# Reading a Helical Minibinder Against an Armadillo Repeat Surface

Picture a tryptophan lying on a helical surface, large, flat and greasy, with acidic residues scattered around it. What should a small protein put against it, and what should go around the edge?

The surface belongs to armadillo repeat-containing protein 8 from *Alexandrium monilatum*, possibly just one domain of it. The binder is a 74-residue helical minibinder. Every structure here is a computer model, and every verdict on binding is read from such models, not from an experiment.

Target sequence: MRSCEAGPRRSVAQAGGIAAVLGGMRAVPEDPVVQEAGCLALRNLSCSKENRKAADELNSDYEILQCMWMHAGSAALQETALDALLVLSLPPEQMAETSALELALHAAELHRVEGLHAKVCRLIMHLGKGGKPARAQLADLAAEDFLRRAERAFPESSQVRDAAESARRVLA

Starting binder sequence: SELLEELEEYAEEALDLLENDEVNDPDDLKEIRERAKEIIKILNEMAKESDDPTIKKVAIIAFNVVKMINQKLA

Co-folded model of the target and the binder:
């Protein structure tokens, strides 16, 4: 039983759901079906502020990144994992300290998938809201070139166009 | 490869030190964490050109090192 203010009690209760998902993912890292389901669950649970706090405390970001690293060949998993990372709402500088952008760009190189490319554009936009270190990473990895490549790959996609335009506005 | 063997040795030693609570100074923990992140980047490039199963093994270890250090520094 939680013994303190409502916050810690909610965090313990929500950490139970997050912890259970992470436990399942950690048990079978080689199983892309379990990993994708885990990323989807993390995304859905992290829609609440209390669950995002629990997710951060339990290293959900690095579990998702490991999942992306291990299963680069699964386009659906990459898109779901990237969506989960975006929902976590990590500060841009914290996101920049991870391999998230490198892994996201690699996924888009491997998979010509509209939703995935749009989500990479959204990650670029998020990092663009950060300070000098986050923006330096964007330059180092040629993120603005990706925005153009995504639009060329999906010229009919309003989803990609809107995400790329929003990212460019932030980077301006 | 010789580089992969060096990365594996470092990652395994780091994990062992963490599991046995043999490193606790925050500056040392931060240094190990940054090295583990660098290892992950190197392994990502190696994975583009090699199917050596050791690459995935070392990557899992390096990810665990980062996660453990994040927990300790929290």
């Amino acid at each position: 039983m939680r013994s303190c203010e409502a916050g810690p009690r909610r965090s313990v209760a929500q950490a139970g759901g997050i912890a259970a998902v992470l436990g399942g993912m950690r048990a079978v890292p080689e199983d892309p079906v379990v990993q994708e389901a885990g990323c989807l669950a993390l995304r859905n649970l992290s829609c609440s502020k209390e669950n995002r706090k629990a997710a951060d405390e339990l290293n959900s970001d690095y579990e998702i990144l490991q999942c992306m690293w291990m299963h680069a060949g699964s386009a659906a998993l990459q898109e779901t994992a990237l969506d989960a990372l975006l929902v976590l709402s990590l500060p841009p500088e914290q996101m920049a300290e991870t391999s998230a952008l490198e892994l996201a760009l690699h996924a888009a190189e491997l998979h010509r998938v509209e939703g995935l490319h749009a989500k990479v554009c959204r990650l670029i936009m998020h990092l663009g809201k950060g300070g000098k270190p986050a923006r330096a990473q964007l330059a180092d990895l040629a993120a603005e070139d990706f925005l153009r490549r995504a639009e060329r790959a999906f010229p009919e996609s309003s989803q990609v166009r809107d995400a790329a335009e929003s990212a460019r506005r932030v980077l301006a | 490869s010789e580089l992969l063997e060096e990365l594996e040795e470092y990652a395994e030693e780091a994990l062992d030190l963490l599991e046995n609570d043999e490193v606790n100074d925050p500056d040392d923990l931060k240094e190990i964490r940054e090295r583990a992140k660098e290892i992950i980047k190197i392994l990502n490039e190696m994975a583009k050109e090699s199917d050596d199963p050791t690459i995935k093994k070392v990557a899992i270890i390096a990810f665990n090192v980062v996660k453990m250090i994040n927990q300790k520094l929290a």

The tryptophan is the target's Trp69. In the starting model, binder residues Ala47, Ile55, Lys56, Ala59 and Phe63 pack on it. Acidic target residues, including Asp61, Glu63, Glu97 and Glu102, lie around it. Each variant below is compared with the working design, the best so far.

## Facing the tryptophan

Start with F63T. Phe63, on the binder's third helix, packs on the target's Tyr62, Leu65, Gln66 and Trp69. Model output for F63T: badly impaired binding to the target. The model no longer settles on a reliable placement, so Thr63 has no contacts we can trust. Probably the small, partly polar threonine cannot replace the aromatic ring's greasy surface. Phe63 stays.

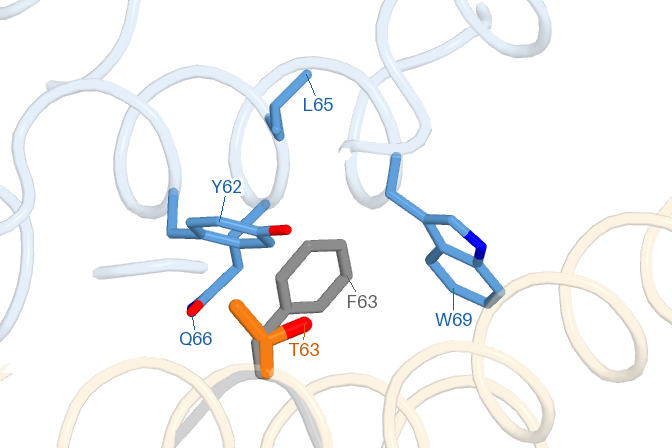
Close-up of F63T laid onto the earlier design's pose, with the old side chain gray, the new one orange and target residues Tyr62, Leu65, Gln66 and Trp69 blue. Each close-up shows one of several predicted models, with close polar atoms joined by dashes; a bond that most other predictions lack is treated as absent in the text.

Now the second helix, and N44A. Asn44 sits only lightly against the target's Trp69, Leu103 and His106. Carrying N44A, the complex is predicted to be more stable than the working design. Ala44 makes just a light contact with Trp69, but nearby binder residues gain: Leu43 packs on Trp69, Lys41 forms a salt bridge with Glu102, and the Lys56 side chain hydrogen-bonds to the backbone of Met70. Ala47 loses its packing on Trp69. Perhaps a small nonpolar residue simply suits this greasy neighborhood better. N44A is carried forward.

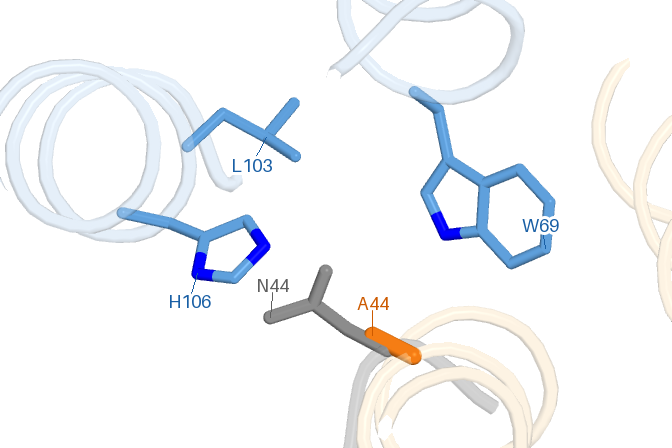
Close-up of N44A with target residues Trp69, Leu103 and His106.

## From the second helix to the third

The next variant is K37R + N64D. Lys37, on helix two, is barely in touch with the target's Tyr62 and Glu97; Asn64, on helix three, grazes Gln66. The pair is predicted to diminish affinity. Arg37 gains a hydrogen bond to Tyr62, while Asp64 still only grazes Gln66. These contacts don't explain the loss, and neither substitution can be blamed alone. The working design is unchanged.

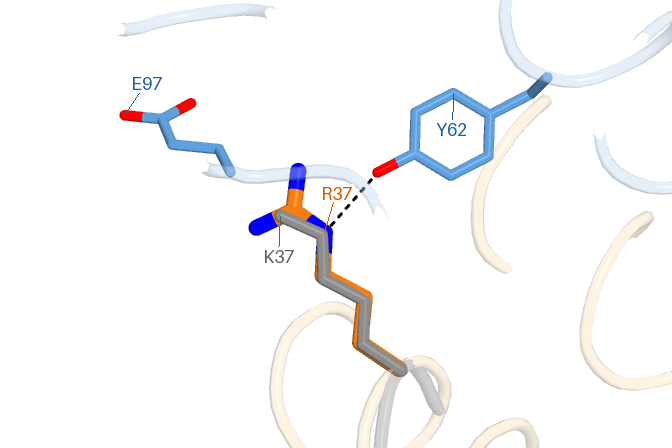
Close-up of the K37R substitution with target residues Tyr62 and Glu97.

Then A44N + K67I. Ala44 touches Trp69 lightly. Lys67, on helix three, is busier: it packs on the target's Asn59 and Tyr62, forms a salt bridge with Glu63, hydrogen-bonds to Gln66, and sits near the like-charged Arg26. The variant is predicted to leave this binder far less able to bind the target. No dependable placement emerges, so the new contacts can't be read. A44N alone would merely restore the starting design, so the size of the drop points toward K67I, perhaps because isoleucine cannot pair with Glu63. Neither substitution is kept.

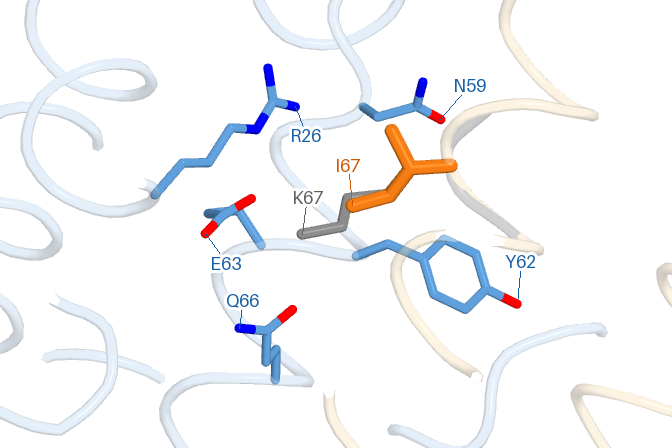
Close-up of the K67I substitution laid onto the earlier design's pose, with target residues Arg26, Asn59, Tyr62, Glu63 and Gln66.

Consider A47K + V66Q. Ala47, on helix two, has a slight contact with Trp69; Val66, on helix three, packs on the target's Tyr62. What the pair produces, where the target is concerned, is tighter predicted binding. The Lys47 side chain hydrogen-bonds to the backbone of Trp69 and Met70 and packs on Trp69. Gln66 keeps the packing on Tyr62. Elsewhere, Arg33 gains packing and a salt bridge with Glu97, and Ile40 packs on Trp69, though Phe63 gives up Tyr62. Lysine's length and polar end plausibly help, but the pair shares the credit. Both substitutions are carried forward.

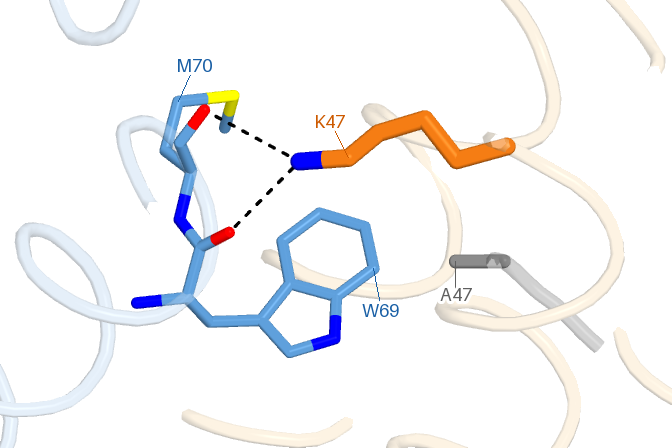
Close-up of the A47K substitution with target residues Trp69 and Met70.

## The acidic edge and the neighboring loop

Here is K37R by itself. In the current model, the Lys37 side chain hydrogen-bonds to the backbone of the target's Glu97. The variant is predicted to rank below the working design. Arg37 packs on Thr98 and Ser99 and forms a salt bridge with Glu102, but the bond to Glu97's backbone is gone. That loss may outweigh the new salt bridge, though the contacts don't settle it. Lys37 stays.

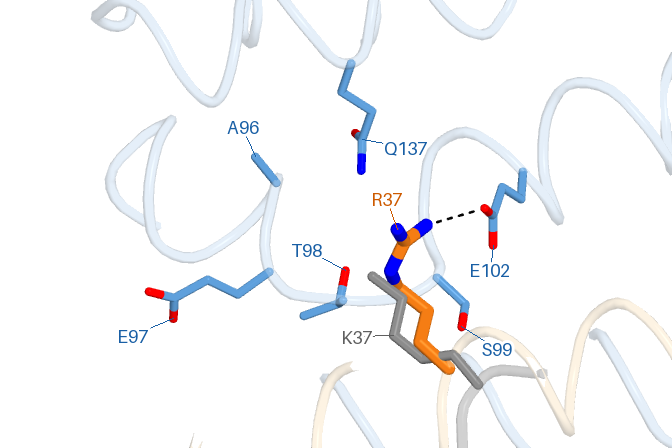
Close-up of K37R with target residues Ala96, Glu97, Thr98, Ser99, Glu102 and Gln137.

Across on helix three is K56L. Lys56 packs on the target's Glu30, Trp69 and Met70, and its charge pairs with Glu30 in a loop. Model output for K56L: strongly impaired binding to the target. Leu56 packs on Met70 alone, and nearby Ile60 loses Pro29 and Gln66. Leucine is greasy enough for Met70 but has no charge to offer Glu30, a likely part of the cost. Lys56 stays.

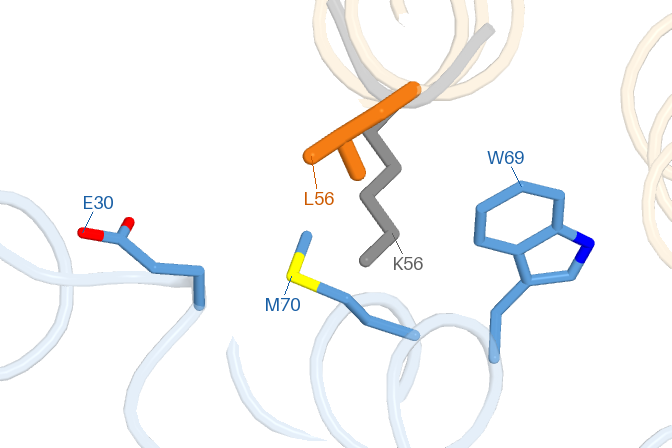
Close-up of K56L with target residues Glu30, Trp69 and Met70.

## The far end of the third helix

Take Q66Y + N70R. Both Gln66 and Asn70 pack on the target's Tyr62. Carrying the pair, the complex is predicted to be far less stable than the working design. Yet the new contacts look rich: Tyr66 packs on Tyr62 and Thr98 and hydrogen-bonds through its side chain to Glu97's backbone, while Arg70 forms salt bridges with Asp56 and Asp61, hydrogen-bonds to Asn59 and keeps Tyr62. The losses are Arg33's packing on Glu97 and Lys56's contacts with Glu30. Perhaps the bulky tyrosine disturbs its neighbors, but the pair alone can't tell us. Neither is kept.

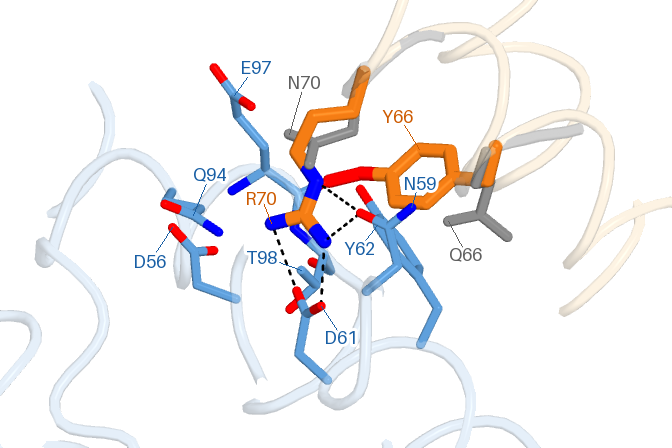
Close-up of Q66Y + N70R with target residues Asp56, Asn59, Asp61, Tyr62, Gln94, Glu97 and Thr98.

So look at N70R alone, again replacing an asparagine that packs on Tyr62. It is predicted to enhance affinity. Arg70 forms a salt bridge with Asp61, hydrogen-bonds to Asn59, and packs on Tyr62 and Gln94. Lys67 regains its salt bridge with Glu63. A positive charge beside Asp61 is a natural explanation. The comparison also makes Q66Y the harmful member of the previous pair. N70R is carried forward.

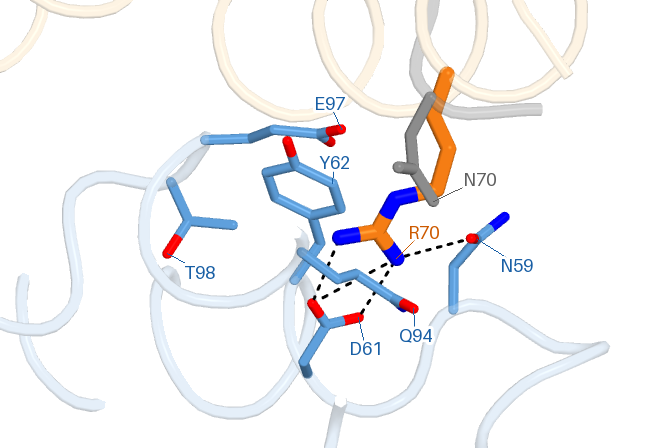
Close-up of N70R with target residues Asn59, Asp61, Tyr62, Gln94, Glu97 and Thr98.

## Between the helices and the tryptophan

Back to the middle of helix three, with A59R. Ala59 packs on Trp69. The variant is predicted to leave this binder far less able to bind the target. Again the model finds no trustworthy placement. Arginine is probably too large and too polar for a spot that alanine fills against the tryptophan. Ala59 stays.

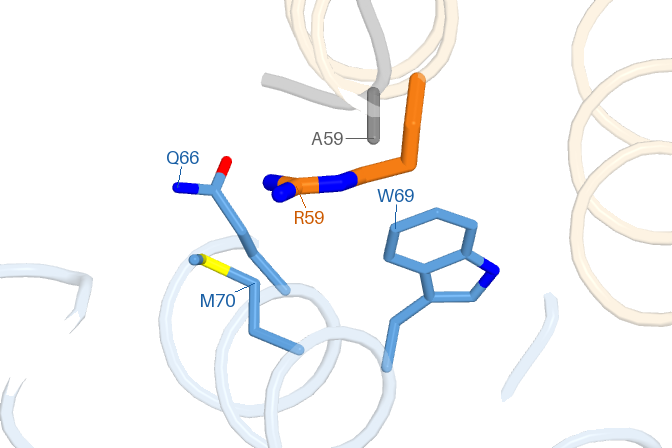
Close-up of A59R with target residues Gln66, Trp69 and Met70.

On helix two, K37H replaces a lysine that packs on the target's Glu97 and Thr98 and hydrogen-bonds to Glu97's backbone. What it produces, where the target is concerned, is much weaker predicted binding. His37 instead packs on Ser99 and Glu102 and hydrogen-bonds to Glu102. The shorter histidine may not replace lysine's hold on Glu97. Lys37 stays.

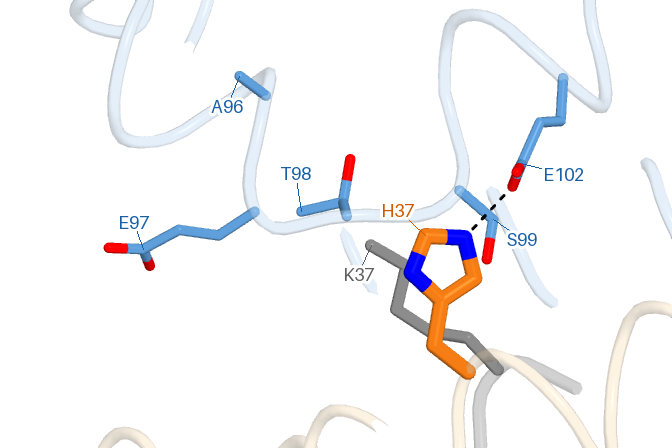
Close-up of K37H with target residues Ala96, Glu97, Thr98, Ser99 and Glu102.

K47S tests the lysine that packs on Trp69 and hydrogen-bonds to the backbone of Trp69 and Met70. It is predicted to rank below the working design. Ser47 has no lasting contact with the target, and Ala44 shifts its packing from Trp69 to His106. Serine is probably too short to reach what lysine reaches. Lys47 stays.

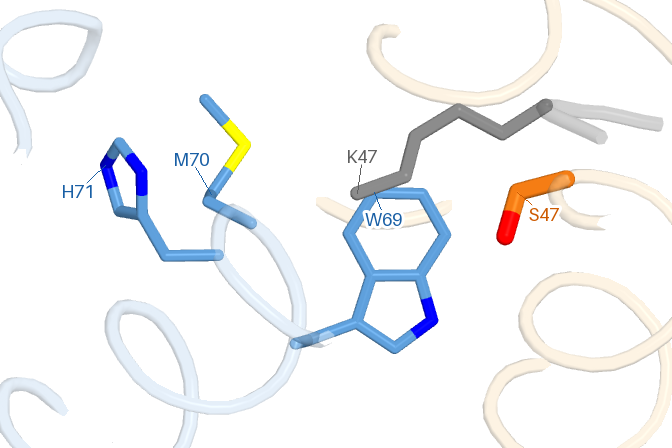
Close-up of K47S with target residues Trp69, Met70 and His71.

K37H + Q71T revisits Lys37, with its Glu97 and Thr98 contacts, and adds Gln71, which only brushes Asn59. Model output for the pair: severely impaired binding to the target. His37 again turns to Ser99 and Glu102; Thr71 still only brushes Asn59. K37H alone already fares much worse, so Q71T offers no visible rescue and can't be judged separately. Neither is kept.

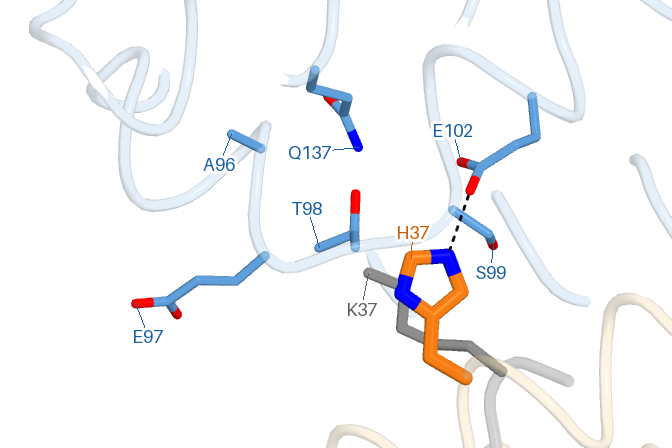
Close-up of the K37H substitution with target residues Ala96, Glu97, Thr98, Ser99, Glu102 and Gln137.

A59K puts a different long side chain where Ala59 packs on Trp69. Carrying it, the complex is predicted to be far less stable than the working design. Lys59 forms a salt bridge with Glu102, but the whole binder sits differently. As with arginine, a long charged residue probably doesn't fit against the tryptophan. Ala59 stays.

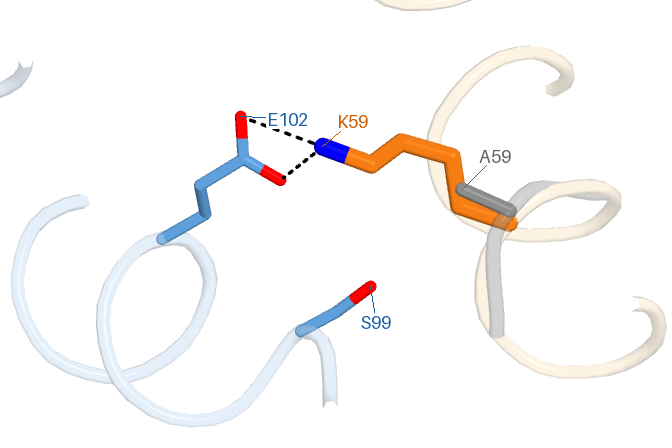
Close-up of A59K, with the old binder laid onto the new pose and target residues Ser99 and Glu102.

And R33F, on helix two. Arg33 packs on Glu97 and forms a salt bridge with it. The substitution is predicted to diminish affinity greatly. Phe33 packs on Tyr62 instead, while Lys56 loses Glu30 and Arg70 loses Gln94. Losing the charge that answers Glu97 is a plausible reason. Arg33 stays.

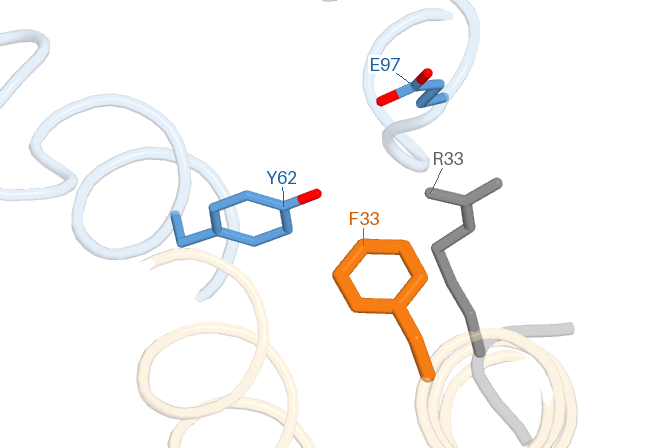
Close-up of R33F with target residues Tyr62 and Glu97.

## The assembled interface

The best design overall is the one that carries N44A + A47K + V66Q + N70R, predicted to bind far better than the starting design.

Final binder sequence: SELLEELEEYAEEALDLLENDEVNDPDDLKEIRERAKEIIKILAEMKKESDDPTIKKVAIIAFNVQKMIRQKLA

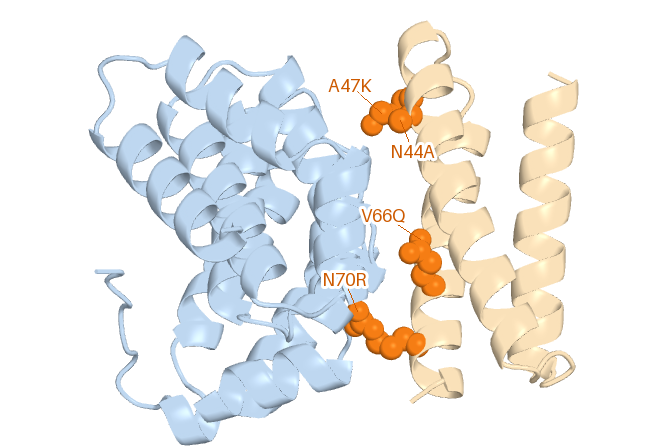
The whole final complex, target pale blue and binder pale orange, with the side chains that differ from the start as orange spheres.

## What this target wants from a binder

The predictions favor a greasy, close-fitting center over the target's Trp69. Keep the aromatic ring at Phe63 and small alanine at 59; long charged residues fare badly there. Alanine is also favored at 44. Leu43, Ile40 and Ile55 add packing, though none is tested.

Around that center, they favor long, positively charged side chains, each with a partner: Arg33 for Glu97, Lys56 for Glu30, Arg70 for Asp61, and probably Lys67 for Glu63. Lys47 earns its place by reaching the backbone of Trp69 and Met70, although its arrival coincides with V66Q. At 66, glutamine is favored over tyrosine; whether it beats valine remains open.

Charge alone isn't enough. At 37, lysine is favored over both arginine and histidine, even though each finds a contact with Glu102. Avoid trading a well-placed side chain for one that merely makes a new bond: a longer list of contacts doesn't guarantee better predicted binding.